The binder covers a patch of strands and neighbouring loops on a bacterial Cupin type-1 domain-containing protein. Valine, isoleucine and phenylalanine side chains give this surface a hydrophobic character, alongside acidic glutamates and polar serine and histidine residues.

Target sequence: MKIDVLRPTCNLDTVRDGRGGIFTWVPPEPILEFNMLHLYPGKVRGLHYHPHFVEYLLFVEGSGVLITKDDAEDPNCKEEFIHVSRGVCTRTPAGVMHSVHAISSLTFIAMLTKPWDECDPPLVQVEPLPHTLERP

Starting design, a 68-residue minibinder: SKKAKEALELFKAFLKENPEFKAQAEKLLKGASDKMTLRIARAYAVYAKRRGDNGEATKQLLEWFEKN

Backbone model:
Amino acid sequence: MKIDVLRPTCNLDTVRDGRGGIFTWVPPEPILEFNMLHLYPGKVRGLHYHPHFVEYLLFVEGSGVLITKDDAEDPNCKEEFIHVSRGVCTRTPAGVMHSVHAISSLTFIAMLTKPWDECDPPLVQVEPLPHTLERP
Amino acid sequence: SKKAKEALELFKAFLKENPEFKAQAEKLLKGASDKMTLRIARAYAVYAKRRGDNGEATKQLLEWFEKN
Repeated sequence: MKIDVLRPTCNLDTVRDGRGGIFTWVPPEPILEFNMLHLYPGKVRGLHYHPHFVEYLLFVEGSGVLITKDDAEDPNCKEEFIHVSRGVCTRTPAGVMHSVHAISSLTFIAMLTKPWDECDPPLVQVEPLPHTLERP
Repeated sequence: SKKAKEALELFKAFLKENPEFKAQAEKLLKGASDKMTLRIARAYAVYAKRRGDNGEATKQLLEWFEKN
């Protein structure tokens, strides 16, 4: 599976107190754009890949499933299903198909290694999204 | 397809075991393609298992996806 599930560093220099904690990810490459996304329960975002950048997703609140396929063009490549929830961080290489399926309402931050507007195309849609959510 | 019908029957048993998802899942399945139906069923089973669901319907649905 080409998507990496990133663990935060557990080495916090601060003493943990009753307010919470600090969870740190250090990307090995620059982040040049980020977005906050909110996905309503049952909604799907993706079924695409990004040909020109790496995408990090940090899940902030809620629960869902990330569906991935290492080679979107290979019919023999299996889809992988990753449970995502608060504190899960993923790194999606360029060209890897991914799709976020919300089970609850789901909030996450997408972080890109290149600005969206500098990429042509910024994404390639592998499949159309379901229309059941557009019209009853 | 035969596979989508098999998975849907197992998913109906899963929804009986996990009724909290039934209304949302049925709304999503309305008009869904066979491929999307399979993804929906699998996504809910993966989610339920991760939450600690050890129910028989969840187990059978996940085993079906391992084989298919």

The binder's third helix lies across target Val65, Ile67 and Phe81, and also reaches Glu79, Glu127, His83 and Ile103. Its second helix meets target Pro41, Gly42 and Ile103. All structures and binding effects here are computed predictions, so experiments might show something different. Each variant is made from and compared with the working design, the best so far, which is initially the starting design.

## Variant 1: Arg42Leu

With Arg42Leu, in the third helix, predicted binding is weaker. Binder Arg42 rests against target Phe81, whereas the leucine variant cannot be placed reliably. Hydrophobicity alone seems a poor substitute for arginine's long, flexible side chain, and Arg42 stays.

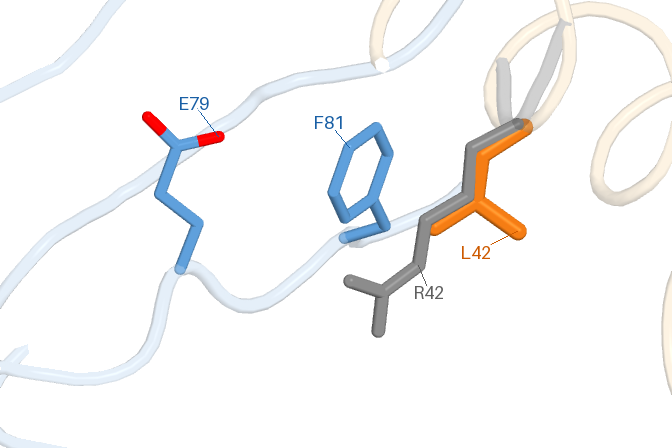
Arg42Leu near target Glu79 and Phe81, with the old side chain gray, the new one orange and target residues blue. Each close-up shows one of several predicted models, with close polar atoms joined by dashes; a bond that most other predictions lack is treated as absent in the text.

## Variant 2: Lys35Tyr

Lys35Tyr, early in the third helix, gives a predicted loss and is dropped. Binder Lys35 forms a salt bridge with target Glu127. Tyrosine's contacts are uncertain, but its bulky, neutral ring may be ill suited to this acidic spot.

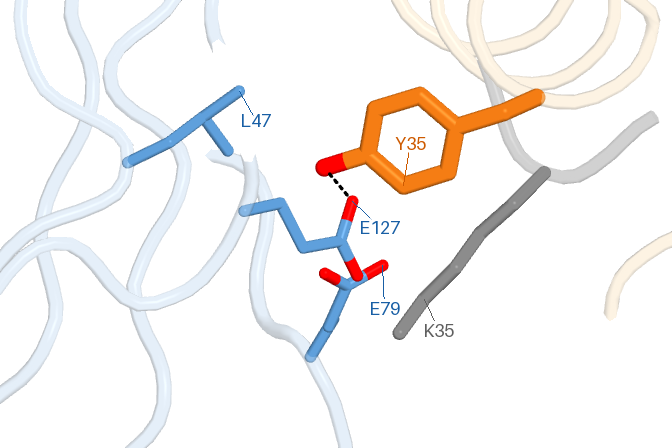
Lys35Tyr beside target Leu47, Glu79 and Glu127.

## Variant 3: Arg42Pro and Ala43Leu

The variant with Arg42Pro and Ala43Leu is expected to be a much weaker binder. The original residues touch target Phe81 and Val65, respectively, and no dependable arrangement emerges without them. Proline could disrupt the helix and leucine could crowd the interface. Neither is kept.

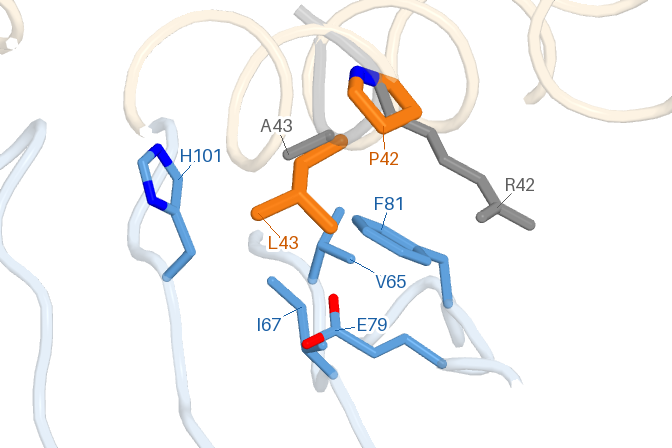
Arg42Pro and Ala43Leu laid onto the earlier pose, near target Val65, Ile67 and Phe81.

## Variant 4: Lys35Ile and Tyr44Gln

Lys35Ile with Tyr44Gln weakens predicted binding, so the working design stands. Isoleucine cannot form lysine's salt bridge to target Glu127, and glutamine lacks the ring that binder Tyr44 sets beside target Ile103. Either change could matter, and the new contacts are unresolved.

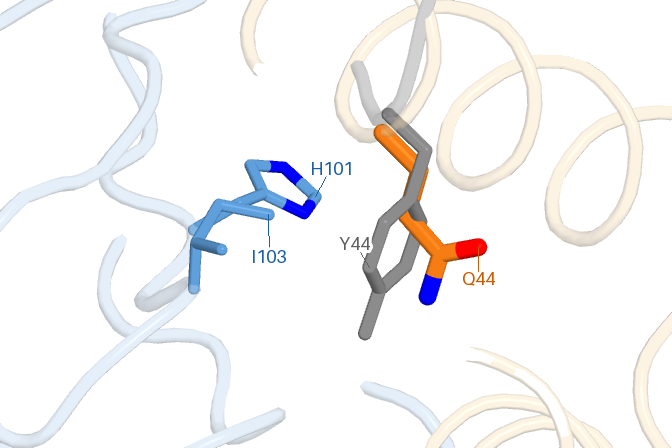
Tyr44Gln beside target His101 and Ile103.

## Variant 5: Leu28Lys and Arg39Lys

Leu28Lys and Arg39Lys together bring a large predicted loss and are set aside. Binder Leu28, in the second helix, touches target Gly42, while binder Arg39 lies against target Ile67 and Phe81 and pairs with Glu79 and Glu127. The variant's placement is uncertain. Lysine may fail to span the glutamates as arginine's broad guanidinium group does, though Leu28Lys could also contribute.

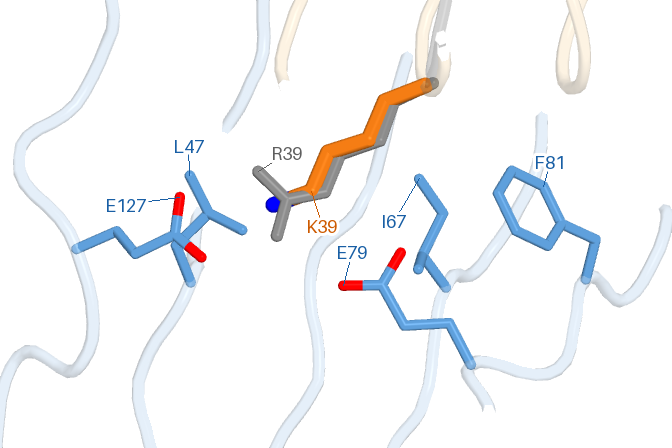
Arg39Lys laid onto the earlier pose, among target Ile67, Glu79, Phe81 and Glu127.

## Variant 6: Arg42Trp

Predicted binding is much weaker with Arg42Trp. An aromatic ring might in principle replace arginine against target Phe81, but no convincing complex results. The rigid indole is perhaps too bulky, and arginine remains.

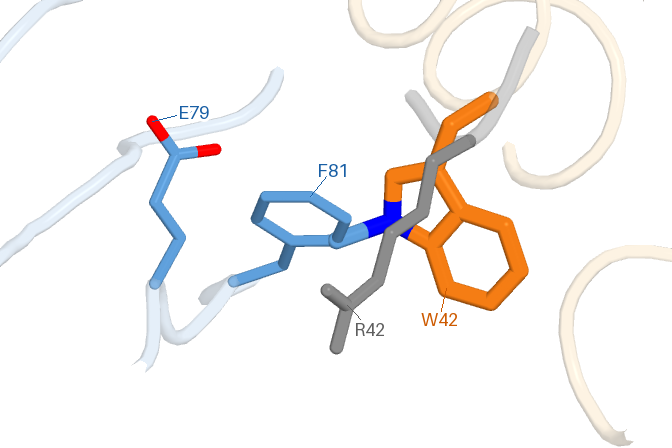
Arg42Trp near target Glu79 and Phe81.

## Variant 7: Ala32Gln and Met36Val

Combining Ala32Gln and Met36Val produces a predicted loss, and neither carries forward. Binder Ala32 sits in a loop without lasting target contact, while Met36, in the third helix, reaches target Pro130. Valine is shorter and less suited to helices, a possible cause, but the mutations are not separated and their geometry is unclear.

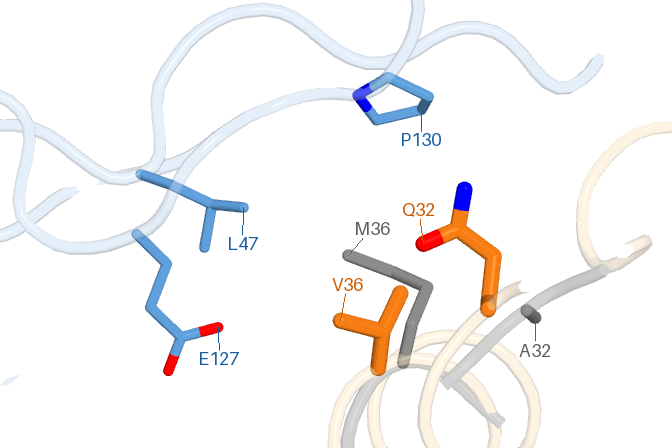
Ala32Gln and Met36Val with target Leu47, Glu127 and Pro130.

## Variant 8: Gly31Tyr and Arg42Tyr

With Gly31Tyr and Arg42Tyr, the design is expected to be a much weaker binder. Binder Gly31 has no persistent target contact, Arg42 meets target Phe81, and neither tyrosine can be located with confidence. The result echoes Arg42Trp, although replacing a loop glycine could also strain the backbone. Both are discarded.

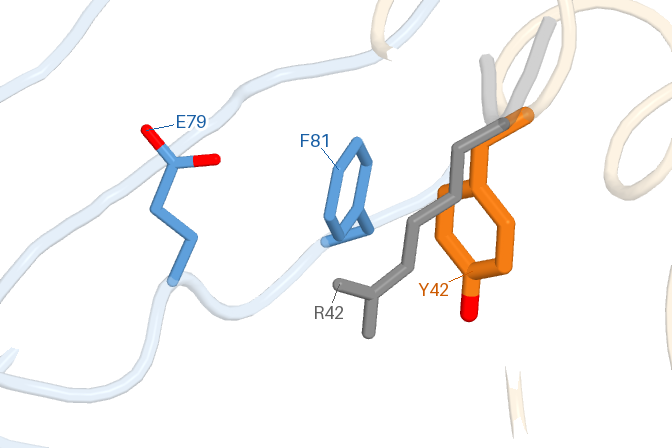
Arg42Tyr beside target Glu79 and Phe81.

## Variant 9: Arg42Glu and Tyr44Phe

Arg42Glu plus Tyr44Phe makes predicted binding weaker and is not retained. What becomes of the contacts with target Phe81 and Ile103 is unknown. Glutamate might be repelled by nearby target Glu79, but the loss of the tyrosine hydroxyl could matter too.

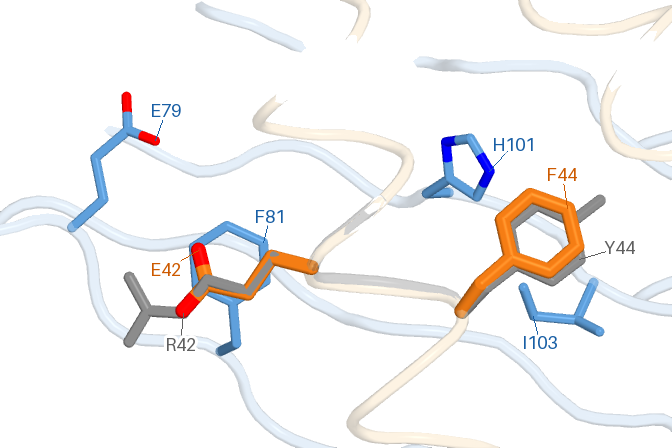
Arg42Glu and Tyr44Phe laid onto the earlier pose, with target Glu79, Phe81 and Ile103.

## Variant 10: Leu28Ile and Tyr44Arg

Leu28Ile and Tyr44Arg cause a large predicted loss, leaving the working design unchanged. The original residues meet target Gly42 and Ile103, respectively, while the variant has no well-defined fit. A charge beside hydrophobic Ile103 may be costly, as may a beta-branched residue in the binder's second helix.

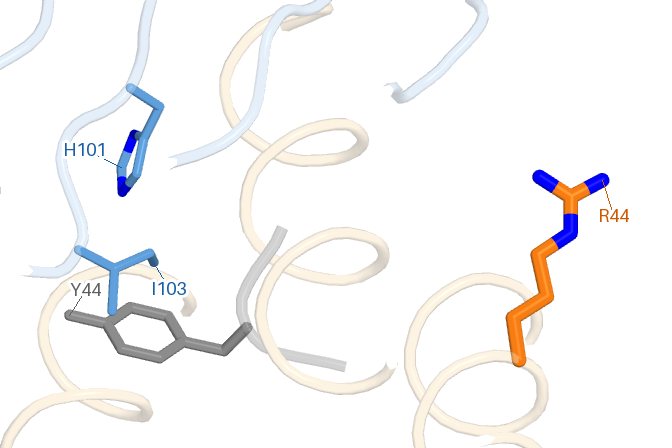
Tyr44Arg laid onto the earlier pose, near target His101 and Ile103.

## Variant 11: Arg39Val

Arg39Val alone makes predicted binding much weaker. Valine has no charge for target Glu79 and Glu127 and little reach toward Ile67 and Phe81, and the complex becomes uncertain. This suggests that binder Arg39, which stays, anchors the interface.

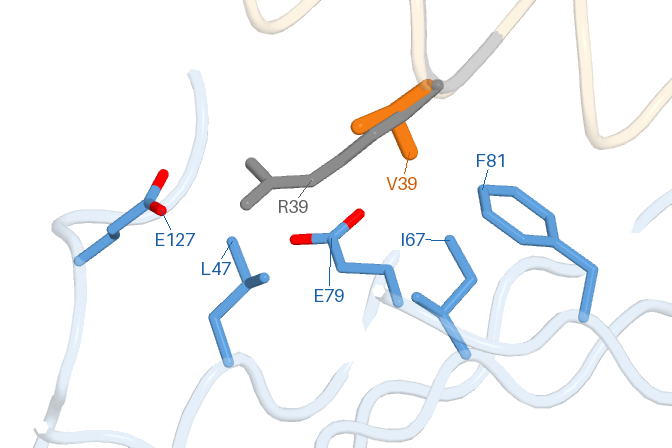
Arg39Val laid onto the earlier pose, among target Ile67, Glu79, Phe81 and Glu127.

## Variant 12: Ile40Arg and Arg42Glu

Ile40Arg with Arg42Glu is a predicted loss and is not adopted. Binder Ile40 only grazes target His101, and binder Arg42 leans on target Phe81. The new contacts cannot be assigned, but an arginine elsewhere on the helix apparently fails to stand in for Arg42.

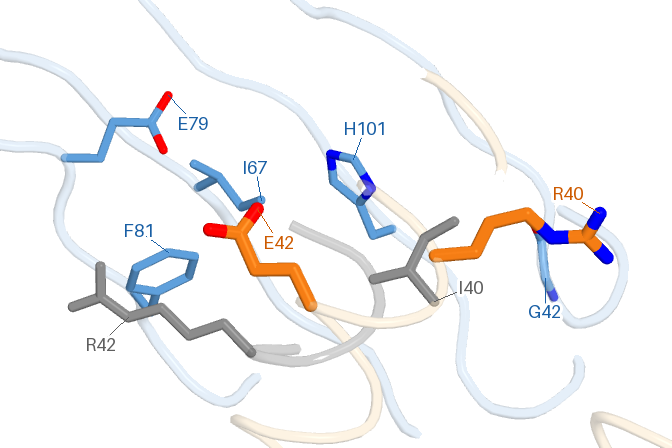
Ile40Arg and Arg42Glu near target Glu79, Phe81 and His101.

## Variant 13: Lys35His

Lys35His leaves predicted binding about the same. The salt bridge to target Glu127 gives way to a hydrogen bond with target Glu79, so one polar contact seems to compensate for the other. The working design keeps lysine.

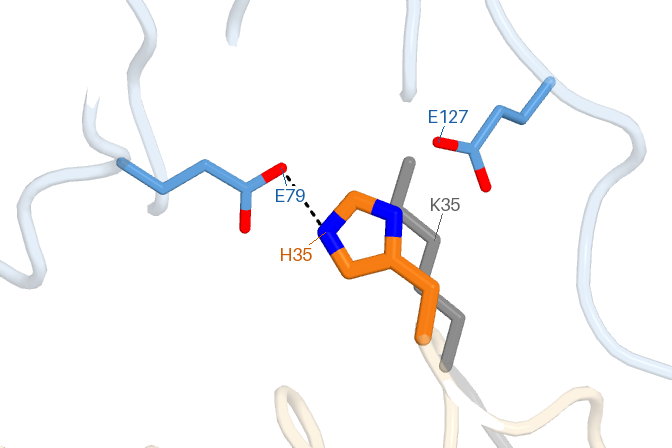
Lys35His with target Glu79 and Glu127.

## Variant 14: Tyr47His

Tyr47His, in the third helix, yields a large predicted gain and enters the working design. Tyrosine lies against target Ser63, His83 and Ile103. Histidine keeps the His83 and Ile103 contacts and adds a hydrogen bond to His83, while binder Tyr44 loses its hold on Ile103. The smaller, polar ring probably fits this partly polar surface better.

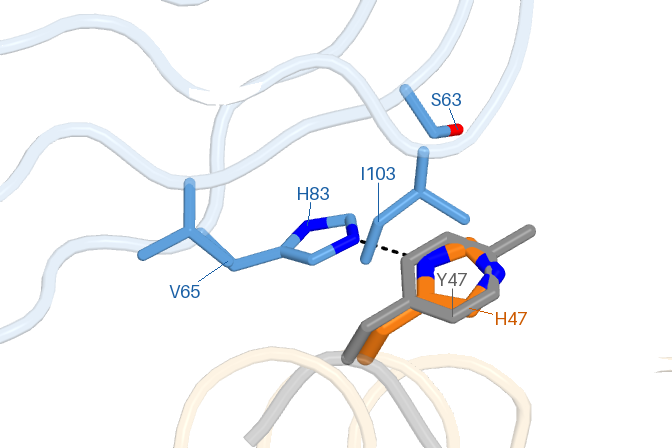
Tyr47His among target Ser63, Val65, His83 and Ile103.

## Variant 15: Arg42Glu and His47Leu

After Arg42Glu and His47Leu, predicted binding is much weaker, with no trustworthy placement. Leucine cannot hydrogen-bond to target His83, and glutamate replaces the arginine lying on target Phe81. Both may contribute, and the working design retains Arg42 and His47.

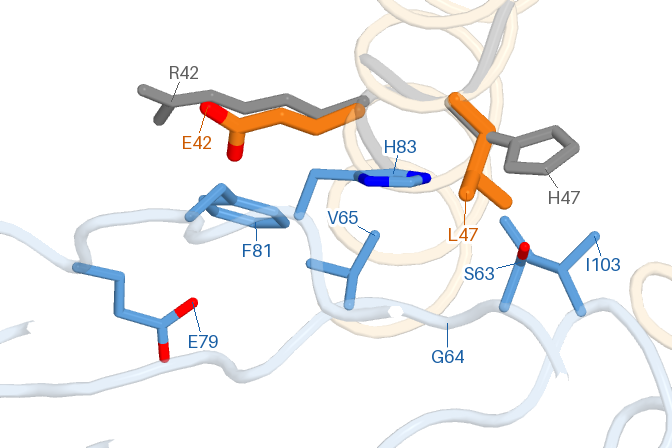
Arg42Glu and His47Leu laid onto the earlier pose, with target Glu79, Phe81, His83 and Ile103.

## Variant 16: Leu28Gln and Arg50Gly

The variant carrying Leu28Gln and Arg50Gly is expected to be a stronger binder and becomes the working design. Binder Gln28 stays against target Gly42 and adds a hydrogen bond to its backbone, while Gly50 gives up most of arginine's contact with target His83. The new bond is a plausible benefit, but neither mutation is tested alone.

Elsewhere, binder Phe21 and Tyr44 settle against target Ile103, and binder Gln24 against target Gly42. Binder Met36 loses a contact with target His101, and binder His47 loses its hydrogen bond to target His83, suggesting that this bond is dispensable.

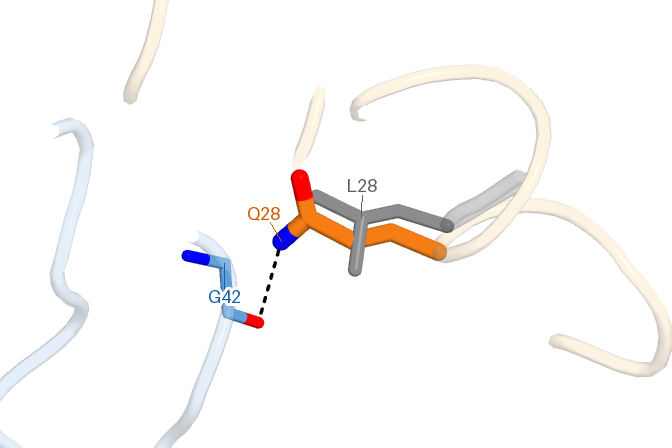
Leu28Gln beside target Gly42.

## Variant 17: Val46Leu

Val46Leu, in the third helix, results in a predicted loss. Valine nestles against target Val65, Phe81 and His83, but leucine meets only Phe81. Binder Lys35 gains a salt bridge to target Glu79 and Met36 regains target His101, yet binder Phe21 leaves target Ile103 and His47 leaves target Ser63 and His83. The longer side chain seems to shift the binder, so valine stays.

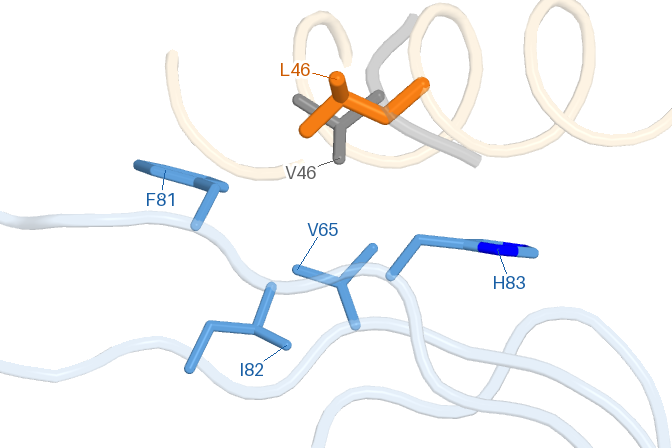
Val46Leu near target Val65, Phe81 and His83.

## Variant 18: Tyr44Val

With Tyr44Val, predicted binding is much weaker. Tyrosine sits against target Ile103, which valine scarcely reaches. A short hydrophobic side chain appears unable to fill this space, and tyrosine is retained.

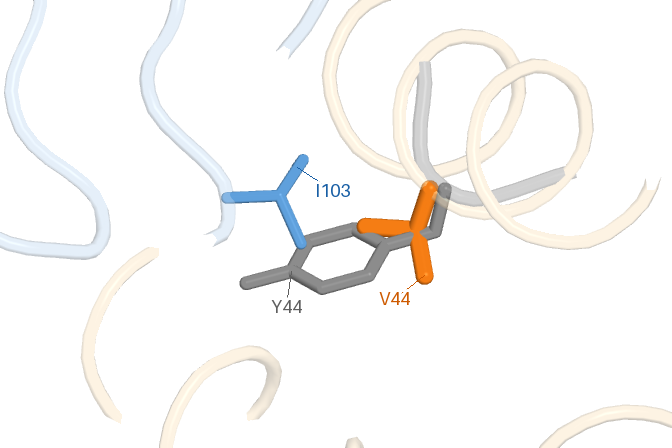
Tyr44Val beside target Ile103.

## Variant 19: Phe21His and Arg51Glu

Phe21His and Arg51Glu together give a predicted gain, and both are kept. In the third helix, binder Glu51 hydrogen-bonds to target His83, which arginine only brushed. In the second, His21 loses most of phenylalanine's contact with target Ile103. Binder His47 also trades contact with target His83 for Gly64. The new hydrogen bond may outweigh the lost packing, though the gain belongs to the pair.

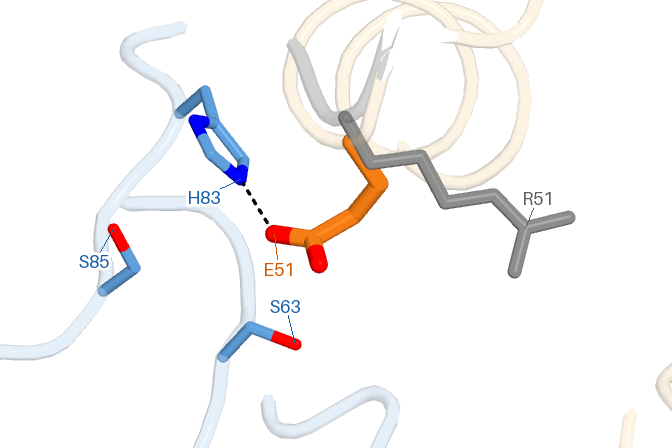
Arg51Glu near target Ser63, His83 and Ser85.

## The final design

Variant 19 is the best overall and is expected to be a much stronger binder than the starting design, with a confidently modelled interface. It carries Phe21His, Leu28Gln, Tyr47His, Arg50Gly and Arg51Glu.

Final sequence: SKKAKEALELFKAFLKENPEHKAQAEKQLKGASDKMTLRIARAYAVHAKGEGDNGEATKQLLEWFEKN

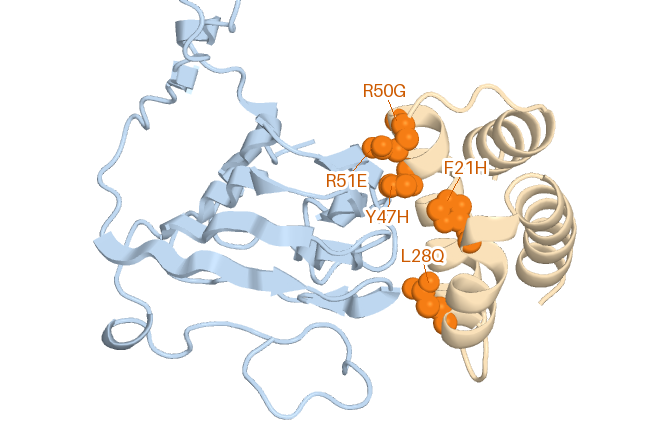
The final complex, with the target pale blue, the binder pale orange and side chains that differ from the start as orange spheres.

## What this target wants

The predictions favor a helix that covers the hydrophobic strands and presents positive charge to the acidic loops. Binder Arg39 does both, resting on target Ile67 and Phe81 while pairing with Glu79 and Glu127. Binder Arg42 lies on Phe81 and, in the final design, hydrogen-bonds to the Glu79 backbone. Binder position 35 accepts lysine or histidine as a glutamate partner. Compact binder residues, Ala43 and Val46, fit over target Val65 and Phe81, while binder Tyr44 supplies the reach to target Ile103.

Around this core, the predictions favor polar side chains. Histidine at binder position 47 is the clearest single improvement and ends up hydrogen-bonded to target Ser63. Binder Gln24 and Gln28 bond to the target backbone at Ile103 and Gly42, and binder Glu51 to target His83, although Gln24 is never varied and the other two are supported only by paired mutations.

The predictions argue against shortening binder Arg39 or Tyr44 to valine, lengthening Val46 to leucine, placing tyrosine at position 35, or exchanging Arg42 for a hydrophobic residue, especially a bulky aromatic one.